Scientist: The target is bacterial ribosome-binding factor A.

Target sequence: MAKNRISRINDEIQRELSDLLRTVKDPRLHSTMVSITHVETTSDLRYAKIYISALDKSYEKDTLKGLKSAAGYLRRELGAALKLRYTPELVFEADDSIAHGAHILDILHGIEEKEDLRESAEDPEDAEDEGGENT

Starting minibinder sequence: DENPLEILEKQFYKFLYFFYNAVKYAPKSEKKKILKIFKEEYKKFEKVMKKISKRYKGGEKLYKKFKKLYKLLLKLLKKLINQ

Structure prediction before any mutation:
């Protein structure tokens, strides 16, 4: 079993479901902004745990209820979009993991290193902010 | 066990991670809208951070750390949008 296949499937599910959530009409999914923060698909591809965070935590339970109600729709749309032979059943859970949240620190550490290097290089082309001062 | 500063720190990391994923996995047409929401929501979080940071030992240092992390993520998100 190729570990890269599951990792790619997890990423594809996260990307496609993040877009599909916008199409669900259940108002419980639109009371606050909702983000999929992590996807774990079983190695046999039968189940995918979808970890959800709600921007306003007070709507979390209603968000999960709306997702559960829409699970059949979302699974069908996901299967069509990804063209999988079999589409995992979707299990929605709240993302209460401190470890998931703390991963942002690892991501930002890499940016901090780049920022230090740019300051050392002095007057680099900062295209987004400086507008092509390069001449 | 969890004091207010620890709770605030946990909430802030979840807040940053939320928007990182929201921008990364959004279609290109939606990324700018999400970035605008991120900035607006940070302002709300910042008001809470200022209030708590003044009441507890170590709060001012944590608040400065949060501002630095916010600026770093903002730069990352802008690059994701502009690529």
């Amino acid at each position: 079993m190729a570990k890269n296949r599951i990792s790619r499937i997890n990423d594809e599910i996260q990307r496609e479901l993040s877009d599909l959530l916008r199409t669900v009409k259940d108002p419980r999914l639109h009371s606050t902004m909702v983000s999929i923060t992590h996807v774990e698909t079983t190695s046999d591809l039968r189940y995918a745990k979808i970890y959800i965070s709600a921007l306003d935590k007070s709507y979390e339970k209603d968000t999960l209820k709306g997702l559960k109600s829409a699970a059949g729709y979302l699974r069908r749309e996901l299967g069509a979009a990804l063209k999988l032979r079999y589409t995992p059943e979707l299990v929605f859970e709240a993302d209460d993991s401190i470890a998931h949240g703390a991963h942002i620190l690892d991501i930002l550490h890499g940016i901090e290193e780049k920022e230090d290097l740019r300051e050392s290089a002095e007057d680099p082309e900062d295209a987004e902010d400086e507008g092509g001062e390069n001449t | 066990d969890e004091n207010p500063l620890e709770i605030l720190e946990k909430q802030f990391y979840k807040f940053l991670y939320f928007f990182y994923n929201a921008v990364k996995y959004a279609p290109k047409s939606e990324k700018k809208k999400i970035l605008k929401i991120f900035k607006e929501e940070y302002k709300k979080f910042e008001k809470v951070m200022k209030k708590i940071s003044k009441r507890y030992k170590g709060g001012e240092k944590l608040y400065k750390k949060f501002k630095k992390l916010y600026k770093l993520l903002l730069k990352l998100l802008k690059k994701l949008i502009n690529q």

All structures and binding outcomes here are computed predictions, not measurements.

What does K14R do in the binder's first helix?

Colleague: Predicted binding is improved, and this variant becomes the working design. The lysine only grazes target D95, D96 and S97, whereas the arginine hydrogen-bonds to the backbone of D95. That bond may outweigh the cost of bringing a positive charge near target K57.

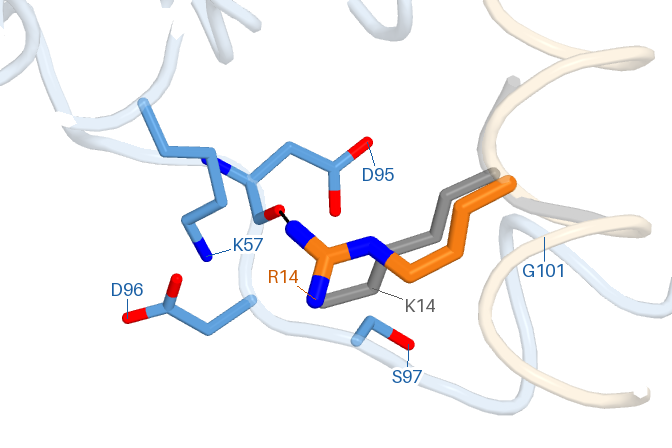
Binder K14R beside target K57, D95, D96 and S97, with the old side chain gray, the new one orange and target residues blue. Dashes in these pictures mark polar contacts in a single prediction; the description keeps to bonds found in a majority of the models.

Scientist: What about F18Y, F19W, A22N and Y25K together, in the same helix?

Colleague: Predicted binding is greatly reduced, so none is kept. In the working design, F18 lies against target M33 to S35 and S53 to L55, F19 against M33 and L55, and A22 just brushes that patch. Binder Y25 hydrogen-bonds to target D11. Larger or more polar groups may fit the patch poorly, but the variant cannot be placed reliably, so its contacts are unknown.

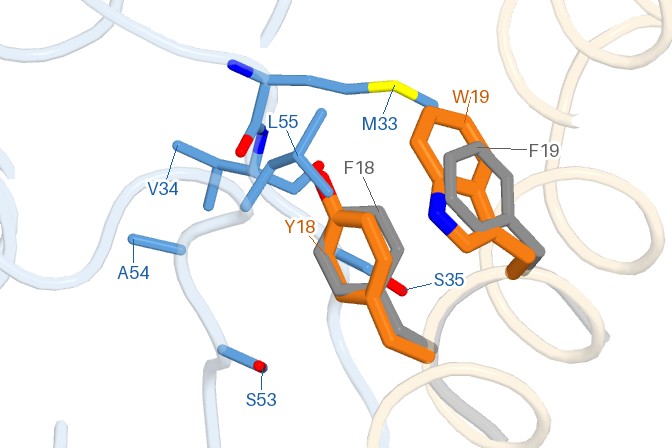
Binder F18Y and F19W, laid onto the earlier design's pose, with target M33 to S35 and S53 to L55.

Scientist: And K10R, earlier in that helix?

Colleague: Predicted binding is essentially unchanged, and K10 stays. Either side chain rests on target I98. Binder R14 gains a hydrogen bond to the backbone of target D96, without evident benefit.

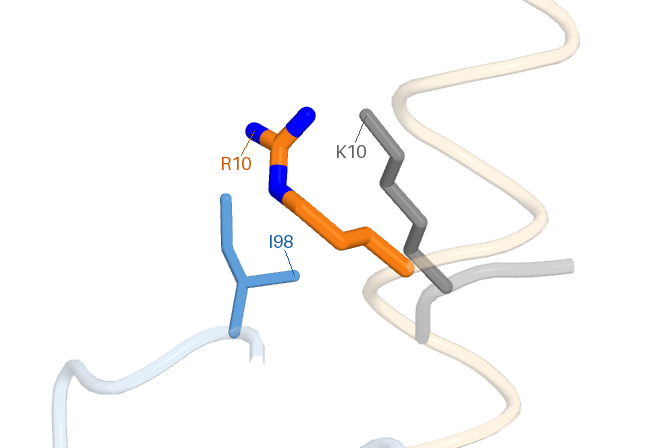
Binder K10R next to target I98.

Scientist: How does Y17W fare?

Colleague: It improves predicted binding and joins the working design. Both rings reach from the first helix to target T37, H100, G101, H103 and I104. The tyrosine's hydrogen bond to the T37 backbone is lost, so the broader tryptophan presumably compensates by covering that surface more fully.

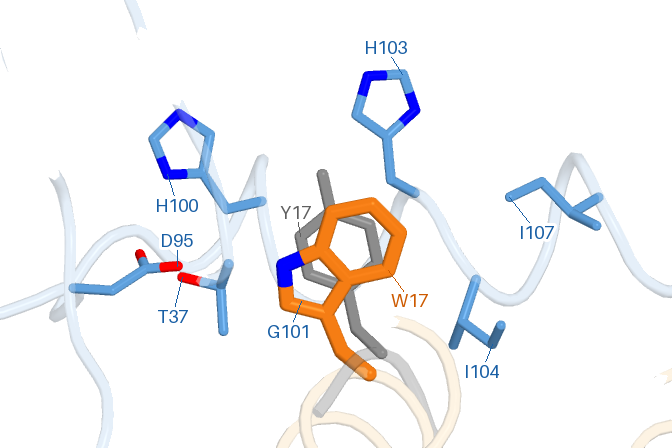
Binder Y17W among target T37, H100, G101, H103 and I104.

Scientist: Suppose M49Q in the second helix comes with K68R, K75I and K78R in the third?

Colleague: That leaves predicted binding about the same, and the set is not adopted. Binder positions 49 and 78 make no lasting target contact before or after. R68 preserves the lysine's salt bridge to target E112, while I75 trades a salt bridge with target E115 for packing against it.

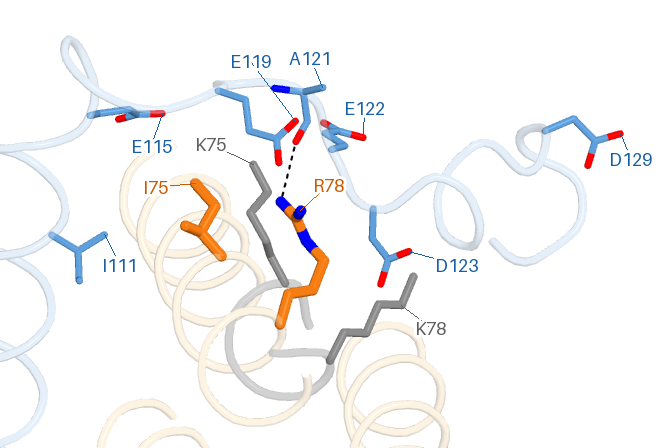
Binder K78R and K75I, with target residues including I111, E115 and E119.

Scientist: What happens with K10W?

Colleague: There is no real change in predicted binding, so the lysine remains. Tryptophan leans on target I98 just as lysine and arginine do, which suggests that this contact is tolerant and gains little from an aromatic ring.

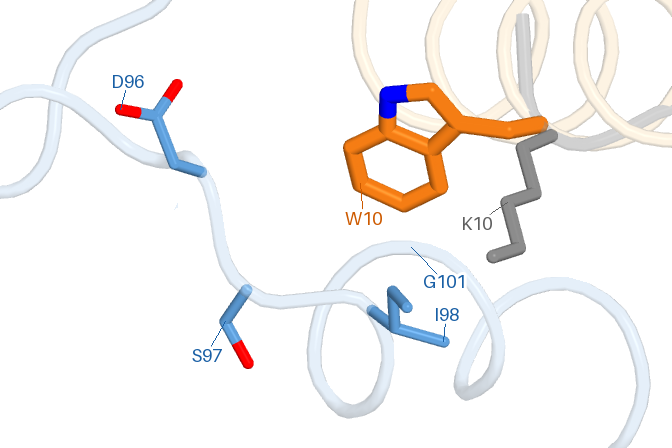
Binder K10W near target D96, S97, I98 and G101.

Scientist: And Y25Q alone, at the end of the first helix?

Colleague: Predicted binding is sharply reduced, and Y25 is retained. The tyrosine lies against target D11, Q14 and R15 and hydrogen-bonds to D11. Glutamine touches target Q14 and S18 and lacks that bond, and the backbone hydrogen bond from binder F18 to target S35 also disappears. Glutamine can form hydrogen bonds, but probably lacks the reach and flat face that suit this site.

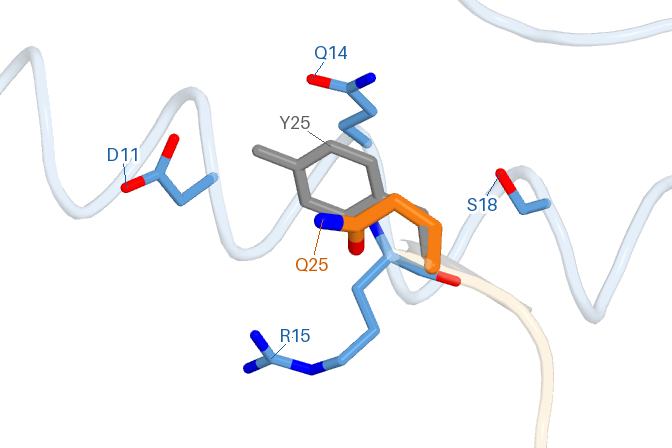
Binder Y25Q with target D11, Q14, R15 and S18.

Scientist: What comes of combining W17S and Y25W with L72Y and L73F?

Colleague: A large reduction in predicted binding, so the working design stands. Of the tryptophan's target contacts, little S17 keeps only I104. W25 still meets target Q14 and R15 but has no bond to D11. In the third helix, position 72 shifts from target E112 to I111, position 73 shifts from L108 to I104, and binder K75 loses its salt bridge to target E115. The losses at 17 and 25 are plausible causes, though neither is isolated here.

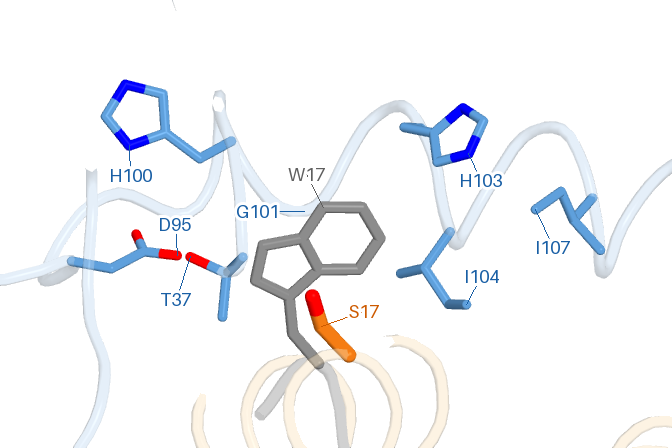
Binder W17S among target T37, H100, G101, H103 and I104.

Scientist: How about P27K, in the loop after the first helix, with K68R, K75I and K79Q?

Colleague: Predicted binding is improved, and all four are carried forward. K27 keeps the proline's contact with target D19 and adds a salt bridge to it. R68 now pairs with target D116 as well as E112. I75 gives up its position's salt bridge to lie against target I111 and E115, and Q79 just reaches I111. Since K68R and K75I brought no gain in their earlier combination, the new charge pair at 27 is a tempting explanation. However, their contacts differ here too, so the credit belongs to the set.

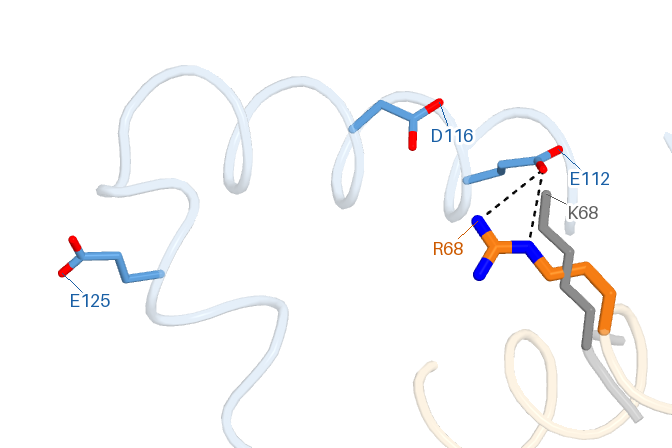
Binder K68R with target E112, D116 and E125.

Scientist: What does I37L do in the second helix?

Colleague: Predicted binding holds roughly steady, and I37 stays. The side chain's contact moves from target M33 to L55, and binder F19 also loses touch with M33. This looks like an even exchange within one hydrophobic patch.

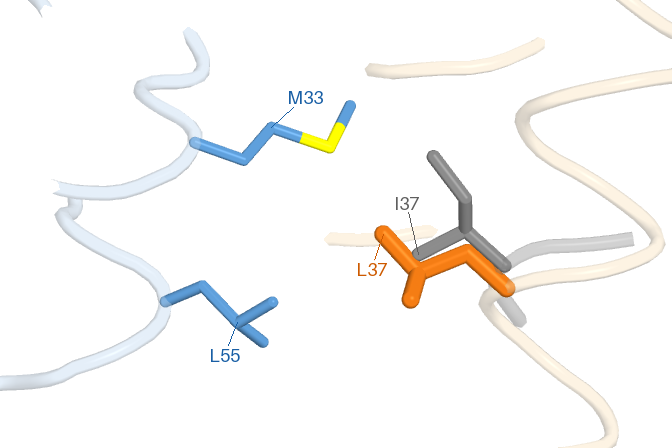
Binder I37L beside target M33 and L55.

Scientist: And P4V, near the binder's N-terminus?

Colleague: Predicted binding is effectively unchanged, so the proline remains. Neither residue makes a consistent contact with the target.

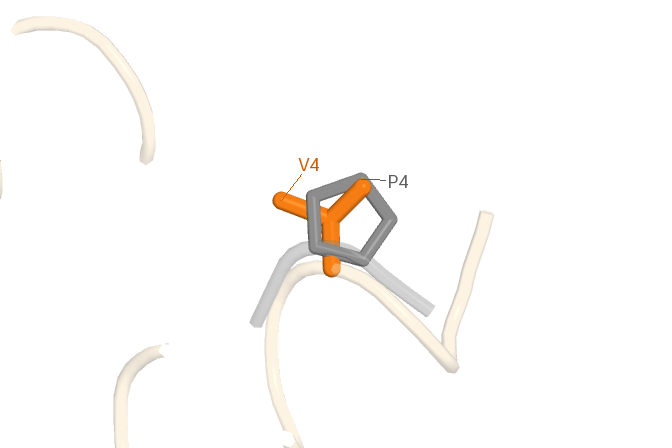
Binder P4V, with no target residue close enough to draw.

Scientist: What about L74V in the third helix?

Colleague: It makes little difference to predicted binding and is not kept. Its neighbours in the binder touch the target, but position 74 has no stable contact as either leucine or valine.

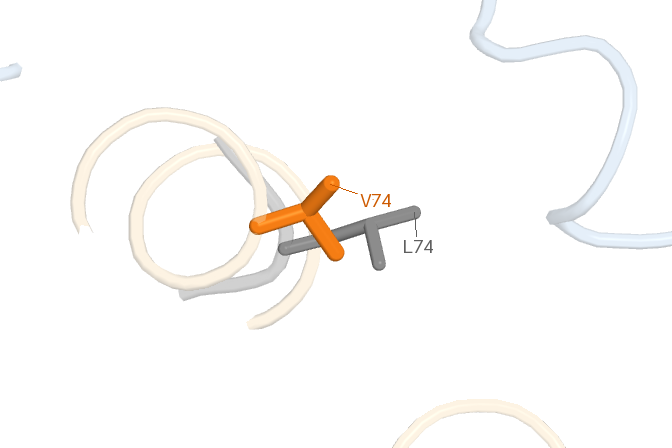
Binder L74V, with no target residue within drawing range.

Scientist: And F45I in the second helix?

Colleague: Again predicted binding is about unchanged, and F45 stays. Neither side chain engages the target steadily. Binder R14 stops resting against target K57, at no apparent cost.

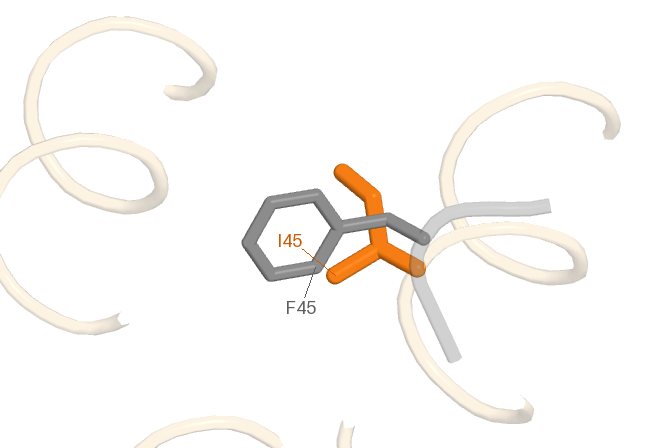
Binder F45I, with no target residue near enough to show.

Scientist: How does a variant with R14E, A22Y, K27R and L69M do?

Colleague: Its predicted binding is reduced, and it is set aside. By now, binder R14 hydrogen-bonds to target S53 and the backbone of A54. Glutamate loses those bonds and sits near target D96, another negative charge. R27 keeps the salt bridge to target D19 but approaches the target's positive R22. Y22 gains packing against target M33 to S35, M69 keeps the leucine's contacts with L105 and L108, and binder K24 and I34 lose their links to target R15 and M33, respectively. Lost bonds and repulsion may both contribute, but no single replacement can be blamed.

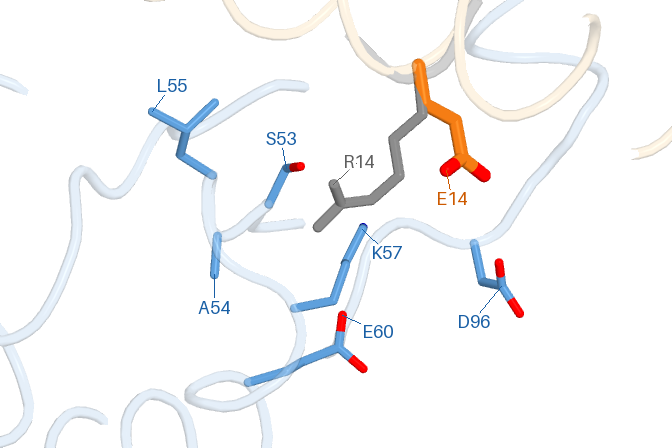
Binder R14E near target S53, A54, K57 and D96.

Scientist: What does Y25E do?

Colleague: It greatly reduces predicted binding, so the tyrosine stays. Glutamate still touches target Q14 and R15, but the hydrogen bond to D11 is gone, as is binder K24's backbone bond to target R15. A carboxylate cannot donate a hydrogen bond to aspartate as tyrosine's hydroxyl can. Together with Y25Q, this suggests that the site favors a donor held out on a ring.

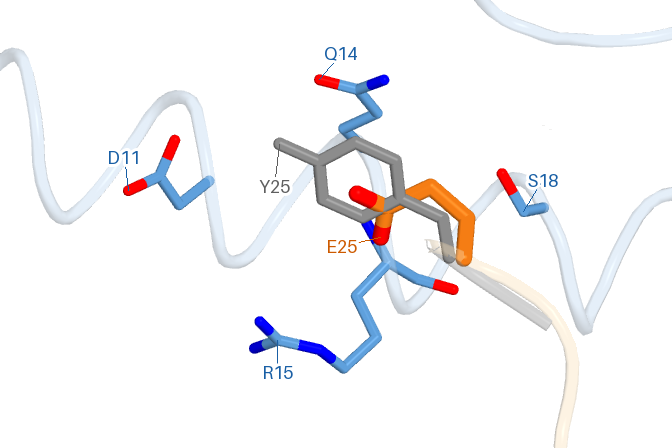
Binder Y25E with target D11, Q14, R15 and S18.

Scientist: And R14D, F18V, N21L and R68N together?

Colleague: Predicted binding is strongly reduced, and none is adopted. D14 does form a salt bridge with target K57 and hydrogen bonds with S53 and H100, so an acid can find partners there. But V18, while keeping the backbone bond to target S35, packs against only M33 and S53. L21 loses the hydrogen bond to target Q14, and N68 replaces the salt bridges with a hydrogen bond to target E112. Binder Y25 also loses its bond to target D11. These scattered losses probably outweigh the gains.

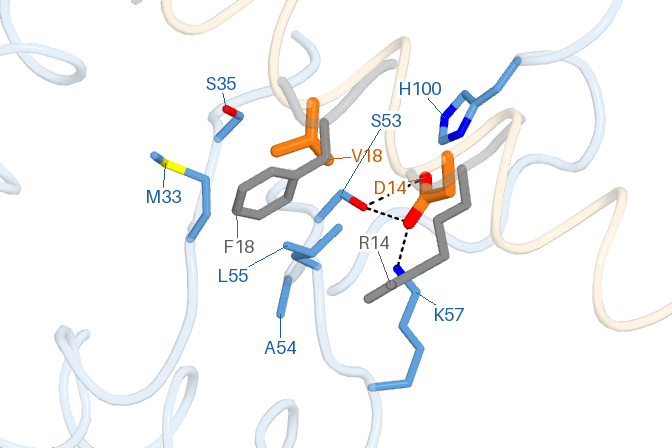
Binder F18V and R14D with target M33, S35, S53, L55, K57 and H100.

Scientist: Which design comes out best overall?

Colleague: The one carrying K14R, Y17W, P27K, K68R, K75I and K79Q. Its predicted binding is greatly improved over the start, and its interface is modelled with confidence.

Final sequence: DENPLEILEKQFYRFLWFFYNAVKYAKKSEKKKILKIFKEEYKKFEKVMKKISKRYKGGEKLYKKFKRLYKLLLILLKQLINQ

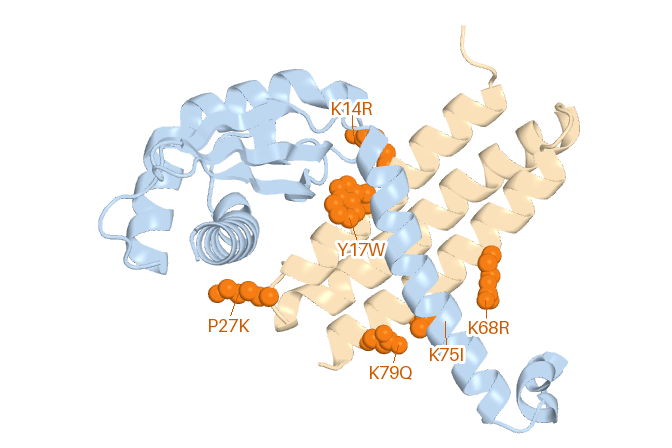
The whole final complex, with the target pale blue, the binder pale orange and side chains that differ from the start as orange spheres.

Scientist: So what does this target want from a binder?

Colleague: The predictions favor an aromatic-rich first helix. Single replacements give the clearest support to tyrosine at 25 for target D11, Q14 and R15, tryptophan at 17 for target T37, H100 and I104, and arginine at 14 as a far-reaching hydrogen-bond donor.

Contacts and combined replacements suggest the rest. Binder F18 and F19 cover target M33 and L55, and N21 hydrogen-bonds to target Q14. Aliphatic side chains at binder 69, 72, 73, 75 and 76 meet the target's L105, L108 and I111, while positive charges at 27 and 68 pair with target D19 and with E112 and D116.

The predictions argue against glutamine or glutamate at 25 and, less directly, against shrinking the rings at 17 and 18. They show little to gain from the replacements tried at 10 and 37, or away from the interface at 4, 45 and 74.